# Designing a minibinder for a bacterial PEP-CTERM protein

The target was a bacterial PEP-CTERM protein-sorting domain-containing protein.

Target sequence: MKKIVCLAACLSATSVNATLINNGSFETGDFSGWTTQDLTAPLFTQQVNGSGVSSGFGFFSSSPTDGQFAALNGFDGNGPGTISISQDVAVTSESTILFDYRAAWNLIDFCIGCVDRIFDVNIEIAGGGANLASFNILSATSGTTVLDTGDLVGSFDLSSFVGQTVSINFDWFVPENFTGPAFFQIDNIRSTASVSEPASIALLGLGLAGICFTRRKKTPSQA

Starting binder: SRAELEKNIKNLEKMMAITKREIAAGEGGEGTQKVLKETLSNMKEELVVLKEELAEAIAEEEAQQ

Modelled complex:
């Protein structure tokens, strides 16, 4: 009997206020619900696909973290440019957005004068346009090689936009042409509460802070 | 510029060689092989474009001399 009361309280707290991300796990097998942008002449075409997709360079292989499919992209073509997926979302009080990602790059062996590849989440006015906020998630540092980051969890906070509709943009910026291969997977985009939470949320937050500290503290020495 | 095109062609040919080796090795099963072959096809198309642009850049340099 006491289990039912606890379940009902948890259910009412979490399900009523979810910020809905349409096709956030890519289980439609395509980009339904998303606006997409790839480089002008991509070599590894932006795609939704399953496990075991190889980059062609012997170091990236897709491994969806939720269901059968993930969003994949590769730097390869006519840059400079941004590879992007975006969606307008109505922000509710569950305003922290989480997503799973994994990346790989070789900015040594194929790099002639290359610069960093930047993965940001950019928040824009609904329908696109003016930038409202930016969250740097990952910088693939020039002069480094990471053959597999493994599965990582990213996050960004939309609490400033509660009650509004904004455009969420997952942007992979490529600053030049035909340099250093880099590959990226995104999956499992979802909302959670942005206020103080039970220990499990605090533990997840420590994991995300560790990822953020790694980006800030462990931004590689280029020397 | 001619120098940039020559650099891009060299990099693309290097990338194609790696992709061809993965195709020949049978990497990743049927789904991956489809993606690799599509990627190689895109590389071949781009290589044609870059070589045509290089030929135009060479002709322009010679016409301006």
């Amino acid at each position: 009997m006491k289990k039912i009361v606890c379940l009902a309280a948890c259910l009412s707290a979490t399900s009523v206020n979810a910020t809905l991300i349409n096709n956030g796990s890519f289980e439609t097998g395509d980009f339904s619900g998303w606006t997409t942008q790839d480089l002008t002449a991509p070599l590894f075409t932006q795609q939704v696909n399953g496990s075991g997709v190889s980059s062609g360079f012997g170091f990236f292989s897709s491994s969806p973290t939720d269901g059968q499919f993930a969003a994949l992209n590769g730097f390869d073509g006519n840059g400079p440019g941004t590879i992007s997926i975006s969606q307008d979302v109505a922000v509710t009080s569950e305003s922290t957005i989480l997503f799973d990602y994994r990346a790989a790059w070789n900015l040594i062996d194929f790099c002639i004068g290359c610069v960093d590849r930047i993965f940001d989440v950019n928040i824009e006015i609904a329908g696109g346009g003016a930038n409202l906020a930016s969250f740097n998630i990952l910088s693939a540092t020039s002069g480094t090689t990471v053959l597999d980051t493994g599965d990582l969890v990213g996050s960004f906070d939309l609490s400033s936009f509660v009650g509004q509709t904004v455009s969420i943009n997952f942007d992979w910026f490529v600053p030049e042409n035909f340099t250093g291969p880099a590959f990226f997977q995104i999956d499992n985009i979802r909302s959670t509460a942005s206020v103080s939470e039970p220990a499990s949320i605090a533990l997840l937050g420590l994991g995300l802070a560790g990822i953020c500290f790694t980006r800030r503290k462990k931004t590689p020495s280029q020397a | 510029s001619r120098a940039e095109l020559e650099k891009n062609i060299k990099n693309l040919e290097k990338m194609m060689a790696i992709t061809k080796r993965e195709i020949a090795a049978g990497e990743g099963g049927e789904g991956t092989q489809k993606v690799l072959k599509e990627t190689l096809s895109n590389m071949k198309e781009e290589l044609v474009v870059l070589k045509e642009e290089l030929a135009e850049a060479i002709a322009e340099e010679e016409a301006q001399q």

Nothing here was measured: every structure and every effect on binding came from a prediction model.

## 1. N11G, K14E, T39L and N42F

Together, N11G, K14E, T39L and N42F were expected to reduce affinity, and the starting design remained the running best. The binder's Asn11, Lys14 and Asn42 had hydrogen-bonded to the target backbone at Phe178, Asp109 and Leu43, respectively. Glycine and phenylalanine side chains cannot form such bonds, and glutamate cannot donate one, which may explain why no reliable pose emerged.

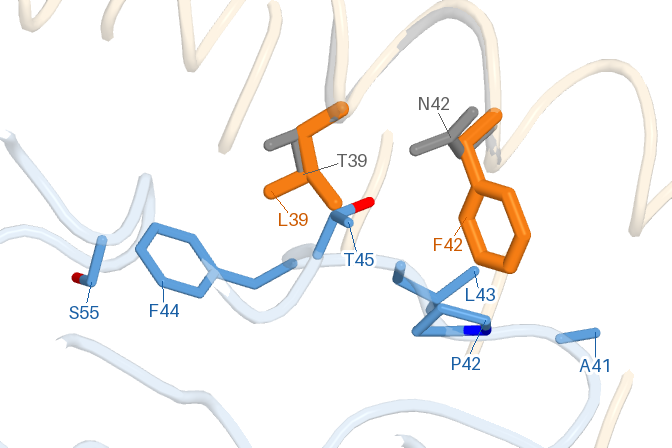
N42F and T39L laid onto the earlier pose near target Leu43, Phe44 and Thr45, with old side chains gray, new ones orange and target residues blue. The close-ups each come from a single predicted structure, whose polar contacts are dashed; the description keeps to bonds found in a majority of the models.

## 2. G28N and E46Q

G28N with E46Q gave a better predicted binder, which became the running best. Loop position 28 made no steady contact before or after. On helix 2, Glu46 had rested on target Phe178, whereas Gln46 lay against Ala41 and Leu43; a neutral amide may suit those nonpolar neighbors. Binder Asn11 and Leu12 now packed against Phe178, although Lys7 left target Ile112 and Asn42 lost its bond to target Thr45.

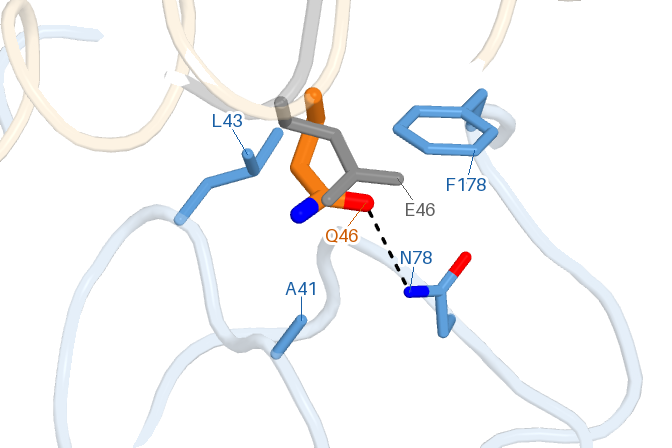
E46Q with target Ala41, Leu43 and Phe178.

## 3. L12M, M15Q, V35L and L50K

The combination of L12M, M15Q, V35L and L50K was a far poorer predicted binder, with no dependable pose. All four original residues had touched target phenylalanines, with Met15 on helix 1 meeting Phe57, Phe110 and Phe178. Placing a polar glutamine among those rings was one plausible cost.

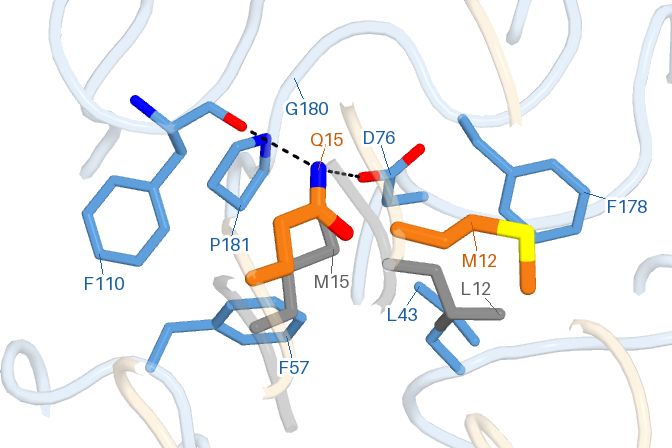
M15Q and L12M with target Leu43, Phe57, Phe110 and Phe178.

## 4. K7M, M15I and L50F

K7M, M15I and L50F were jointly expected to enhance affinity and were carried forward. Lys7 had only grazed the target, but Met7 packed against its Ile112. Ile15 retained target Phe57 and Phe110, while Phe50 took over the contact with Phe178. Added nonpolar packing, including binder Leu36 against target Ser54, may have outweighed the loss of binder Asn11's hydrogen bonds.

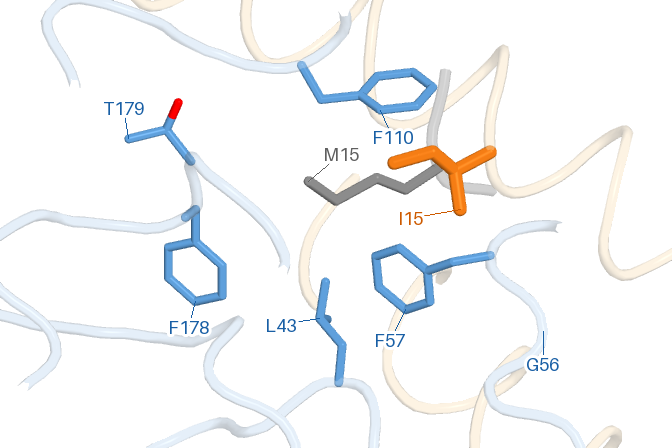
M15I with target Phe57, Phe110 and Phe178.

## 5. N8S, K14A and E22L

Predicted affinity fell sharply with N8S, K14A and E22L, and the complex could not be placed reliably. On helix 1, Asn8 had been peripheral, but Lys14 had lain against target Phe110 and Glu22 had hydrogen-bonded to Ser54. Alanine probably lacked the reach for the ring, and leucine could not accept the serine's hydrogen bond.

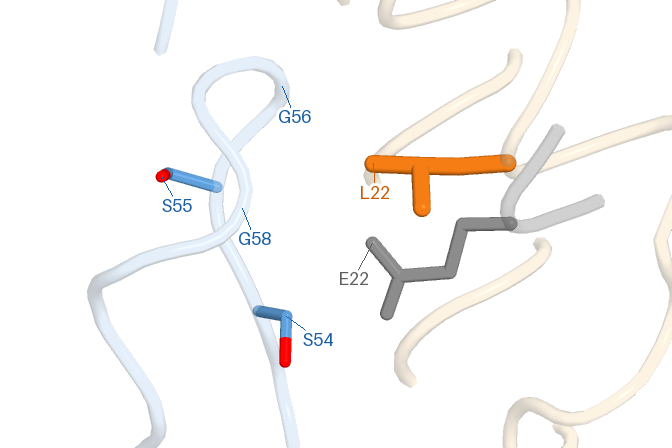
E22L with target Ser54, Ser55 and Gly56.

## 6. I15M and M43Q

Pairing I15M with M43Q produced a much poorer predicted binder without a trustworthy pose. Methionine had been tolerated at position 15 earlier, so suspicion fell mainly on Gln43. It put a polar amide where Met43, on helix 2, had packed against the target's nonpolar Leu43 and Phe57.

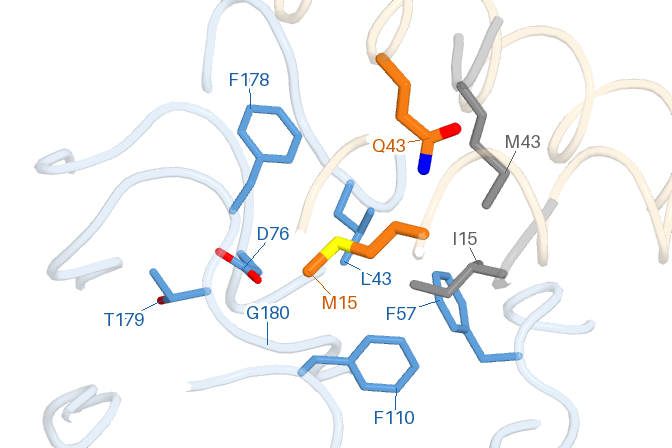
I15M and M43Q with target Leu43, Phe57 and Phe110.

## 7. K14E, V35A and F50Y

A large reduction in affinity was expected from K14E, V35A and F50Y. The binder moved to a different pose, with Ala35 against target Asp151 and Leu152, Glu14 barely in contact and Tyr50 making no steady contact. Shrinking Val35, which had covered target Phe44 and Val53, may have loosened the original site.

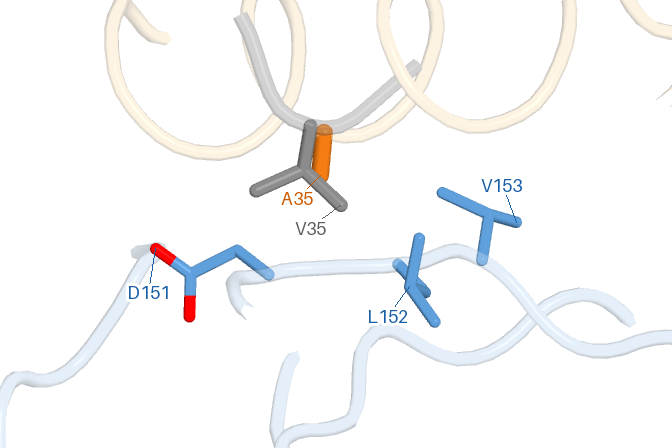
V35A with target Asp151, Leu152 and Val153, the old binder laid onto the new pose.

## 8. I15K, I18A, T39L and M43I

With I15K, I18A, T39L and M43I, the design was a far poorer predicted binder and had no credible pose. Binder Ile15, Ile18 and Met43 had all packed against target Phe57. Introducing a charge, shortening a side chain and adding a branch around the same ring probably disrupted its cover.

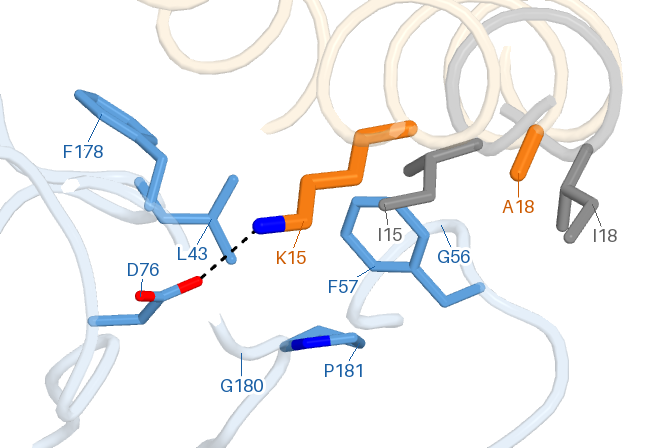
I15K and I18A with target Leu43, Gly56 and Phe57.

## 9. N11K, I18V, N42F and Q46V

N11K, I18V, N42F and Q46V were expected to reduce affinity greatly, and the pose became uncertain. Binder Asn11, Ile18 and Gln46 had touched target Phe110, Phe57 and Phe178, respectively, and the valines offered less reach. As in design 1, Phe42 could not reproduce Asn42's side-chain bond to the target backbone at Leu43.

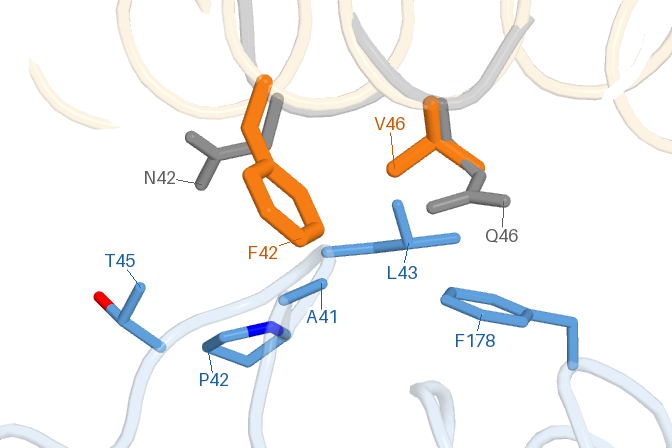
N42F and Q46V laid onto the earlier pose near target Leu43, Thr45 and Phe178.

## 10. N11V, I18L and E22D

Combining N11V, I18L and E22D on helix 1 gave a much poorer predicted binder. Yet Val11 added target Phe178 to its Phe110 contact, Leu18 added Phe110 to Phe57, and Asp22 kept the bond to Ser54. Binder Gln46 left Phe178, but Asn8 and Leu12 gained it. The contacts did not explain the decline.

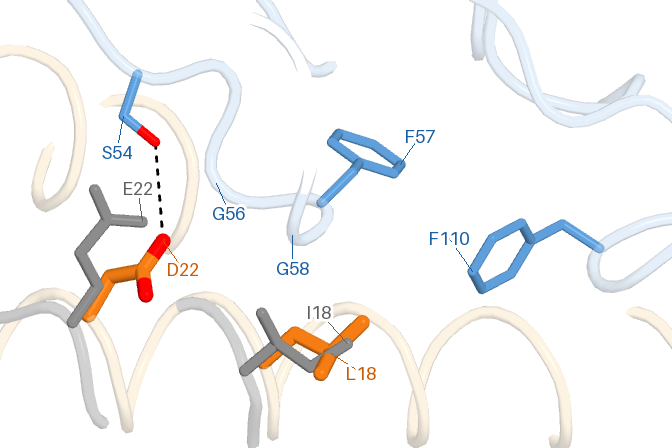
I18L and E22D with target Ser54, Phe57 and Phe110.

## 11. V35Y, L36N, M43Y and Q46W

The helix 2 replacements V35Y, L36N, M43Y and Q46W were expected to reduce affinity severely, and no convincing pose remained. Binder Val35 had fitted against target Phe44 and Val53, Met43 against Leu43 and Phe57, and Gln46 against Phe178. Three bulky rings on that face may have crowded the interface.

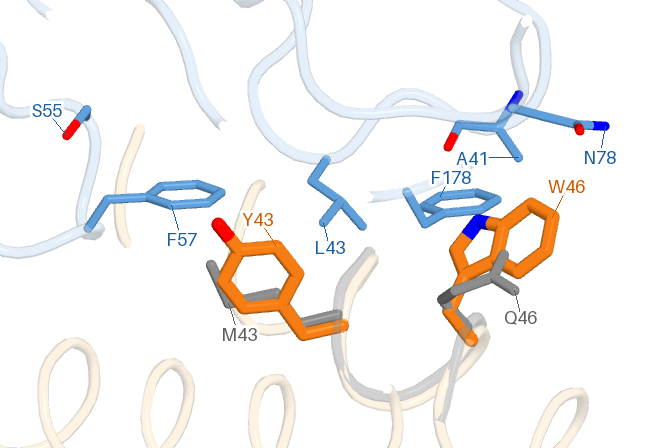
M43Y and Q46W laid onto the earlier pose near target Leu43, Phe57 and Phe178.

## 12. E4F and V35Q

E4F and V35Q made a far poorer predicted binder. Phe4 packed against target Ile112, which Glu4 had only brushed. Gln35 kept valine's contacts with target Phe44 and Val53 and added a hydrogen bond to Gln47. Partly burying an amide may have been costly, but the contacts alone did not account for the result.

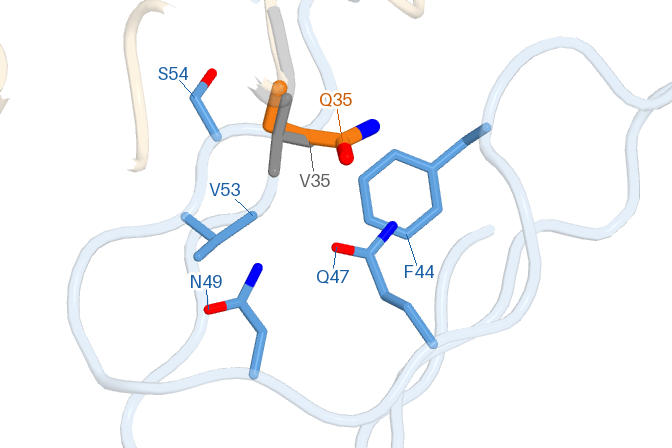
V35Q with target Phe44, Gln47 and Val53.

## 13. I15Y, T32L and Q46F

Much lower affinity was expected after I15Y, T32L and Q46F, which left the binder's placement unresolved. Leu32 lacked the hydroxyl with which Thr32 could bond to the target backbone at Gly52. Tyr15 also brought a hydroxyl to a position that had faced target Phe57 and Phe110. Either might have hurt, as might the rigid ring at position 46.

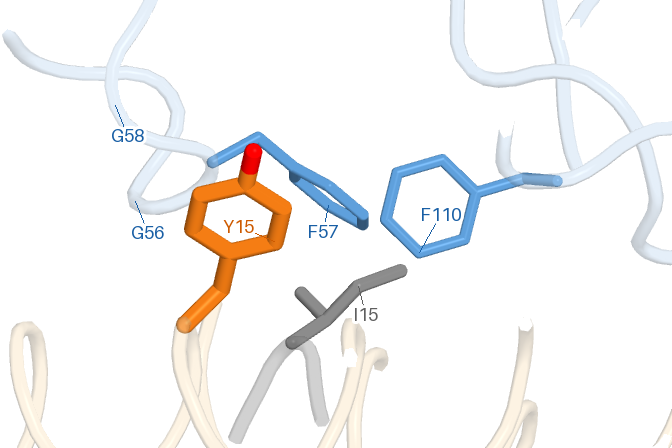
I15Y with target Gly56, Phe57 and Phe110.

## 14. I15W, T32Q, Q46R and F50R

I15W, T32Q, Q46R and F50R yielded a better predicted binder, which replaced design 4 as the running best. Trp15 kept target Phe57 and Phe110 and extended to Leu43 and Pro181, suggesting room for a broad, largely nonpolar ring. Gln32 bonded to the target backbone at Ser51 instead of Gly52.

Arg46 left target Phe178 to pack against Leu43 and hydrogen-bond to the backbone of Ala41 and Asp76. Arg50 stayed against Phe178 and bonded to Asn177. Arginine's long chain can pack while its tip donates hydrogen bonds, which may suit these loops. Binder Glu4 and Leu5 also reached Phe178, while Lys14 and Leu36 lost their contacts. No replacement could be credited alone.

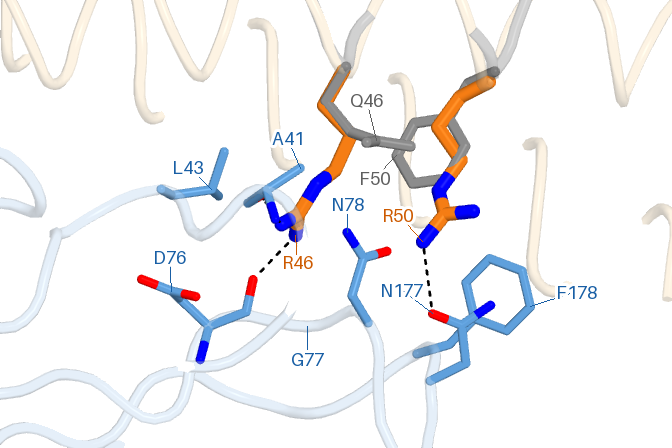
Q46R and F50R with target Ala41, Asp76, Asn177 and Phe178.

## 15. L5M, L12M, E22I and N42D

The design carrying L5M, L12M, E22I and N42D was a far poorer predicted binder, lacking a reliable pose. The binder's leucines had packed against target Phe178 and Leu43. Ile22 could not keep the bond to target Ser54, and Asp42, unlike asparagine, could not donate to the backbone carbonyls of Pro42 and Leu43. Those polar losses seemed likelier causes than the conservative methionines.

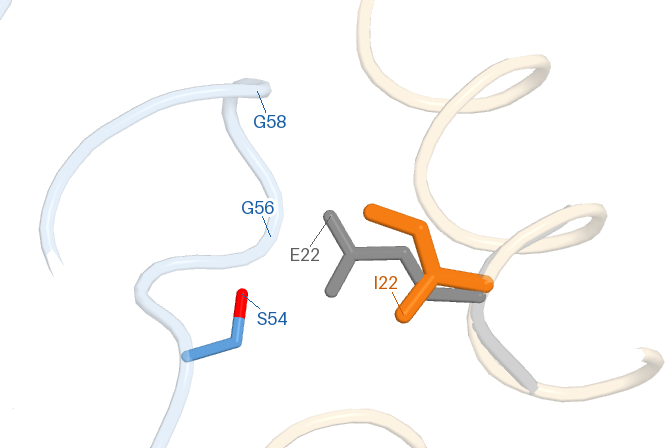
E22I laid onto the earlier pose near target Ser54, Gly56 and Gly58.

## 16. M7R, N42S and R50I

M7R, N42S and R50I were expected to reduce affinity substantially, and no pose was well supported. Arg7 placed a charge where methionine had covered target Phe110, Cys111 and Ile112. Ser42 was perhaps too short for asparagine's backbone bonds, and Ile50 could not maintain the bond to target Asn177.

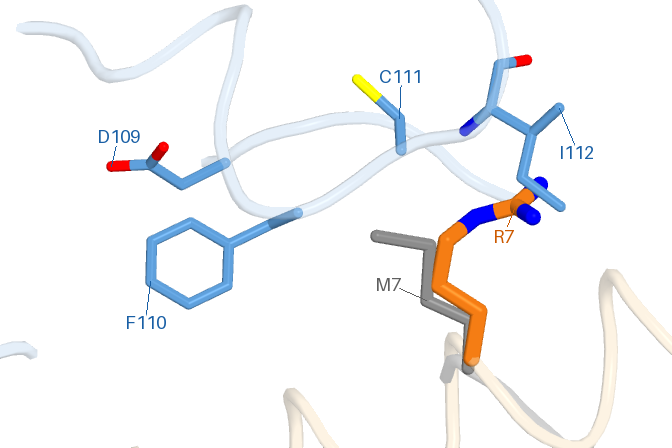
M7R with target Phe110, Cys111 and Ile112.

## What this target wants from a binder

Design 14 was the best overall, a far better predicted binder than the start, with a confidently modelled interface. It carried K7M, M15W, G28N, T32Q, E46R and L50R.

Final binder: SRAELEMNIKNLEKWMAITKREIAAGENGEGQQKVLKETLSNMKERLVVRKEELAEAIAEEEAQQ

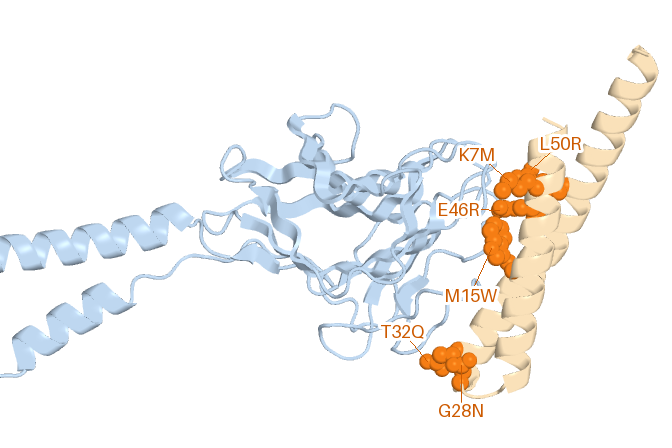
The final complex, with the target pale blue, the binder pale orange and side chains that differ from the start as orange spheres.

The predictions favored nonpolar cover for the target's loops: binder Trp15, Leu12, Ile18 and Met43 around target Leu43 and Phe57, Trp15 and Met7 against Phe110, and a compact Val35 against Val53. Around these they favored hydrogen-bonding side chains: Asn11, Thr19, Gln32, Asn42 and Arg46 to the target backbone, Glu22 to Ser54, and Arg50 to Asn177 while it packed against Phe178.

They disfavored designs with glutamine or lysine at position 15, or with replacements of Ile18, Glu22, Val35, Asn42 or Met43. Because replacements always came in groups, these preferences remained inferences, and extra contacts alone did not guarantee a better predicted binder.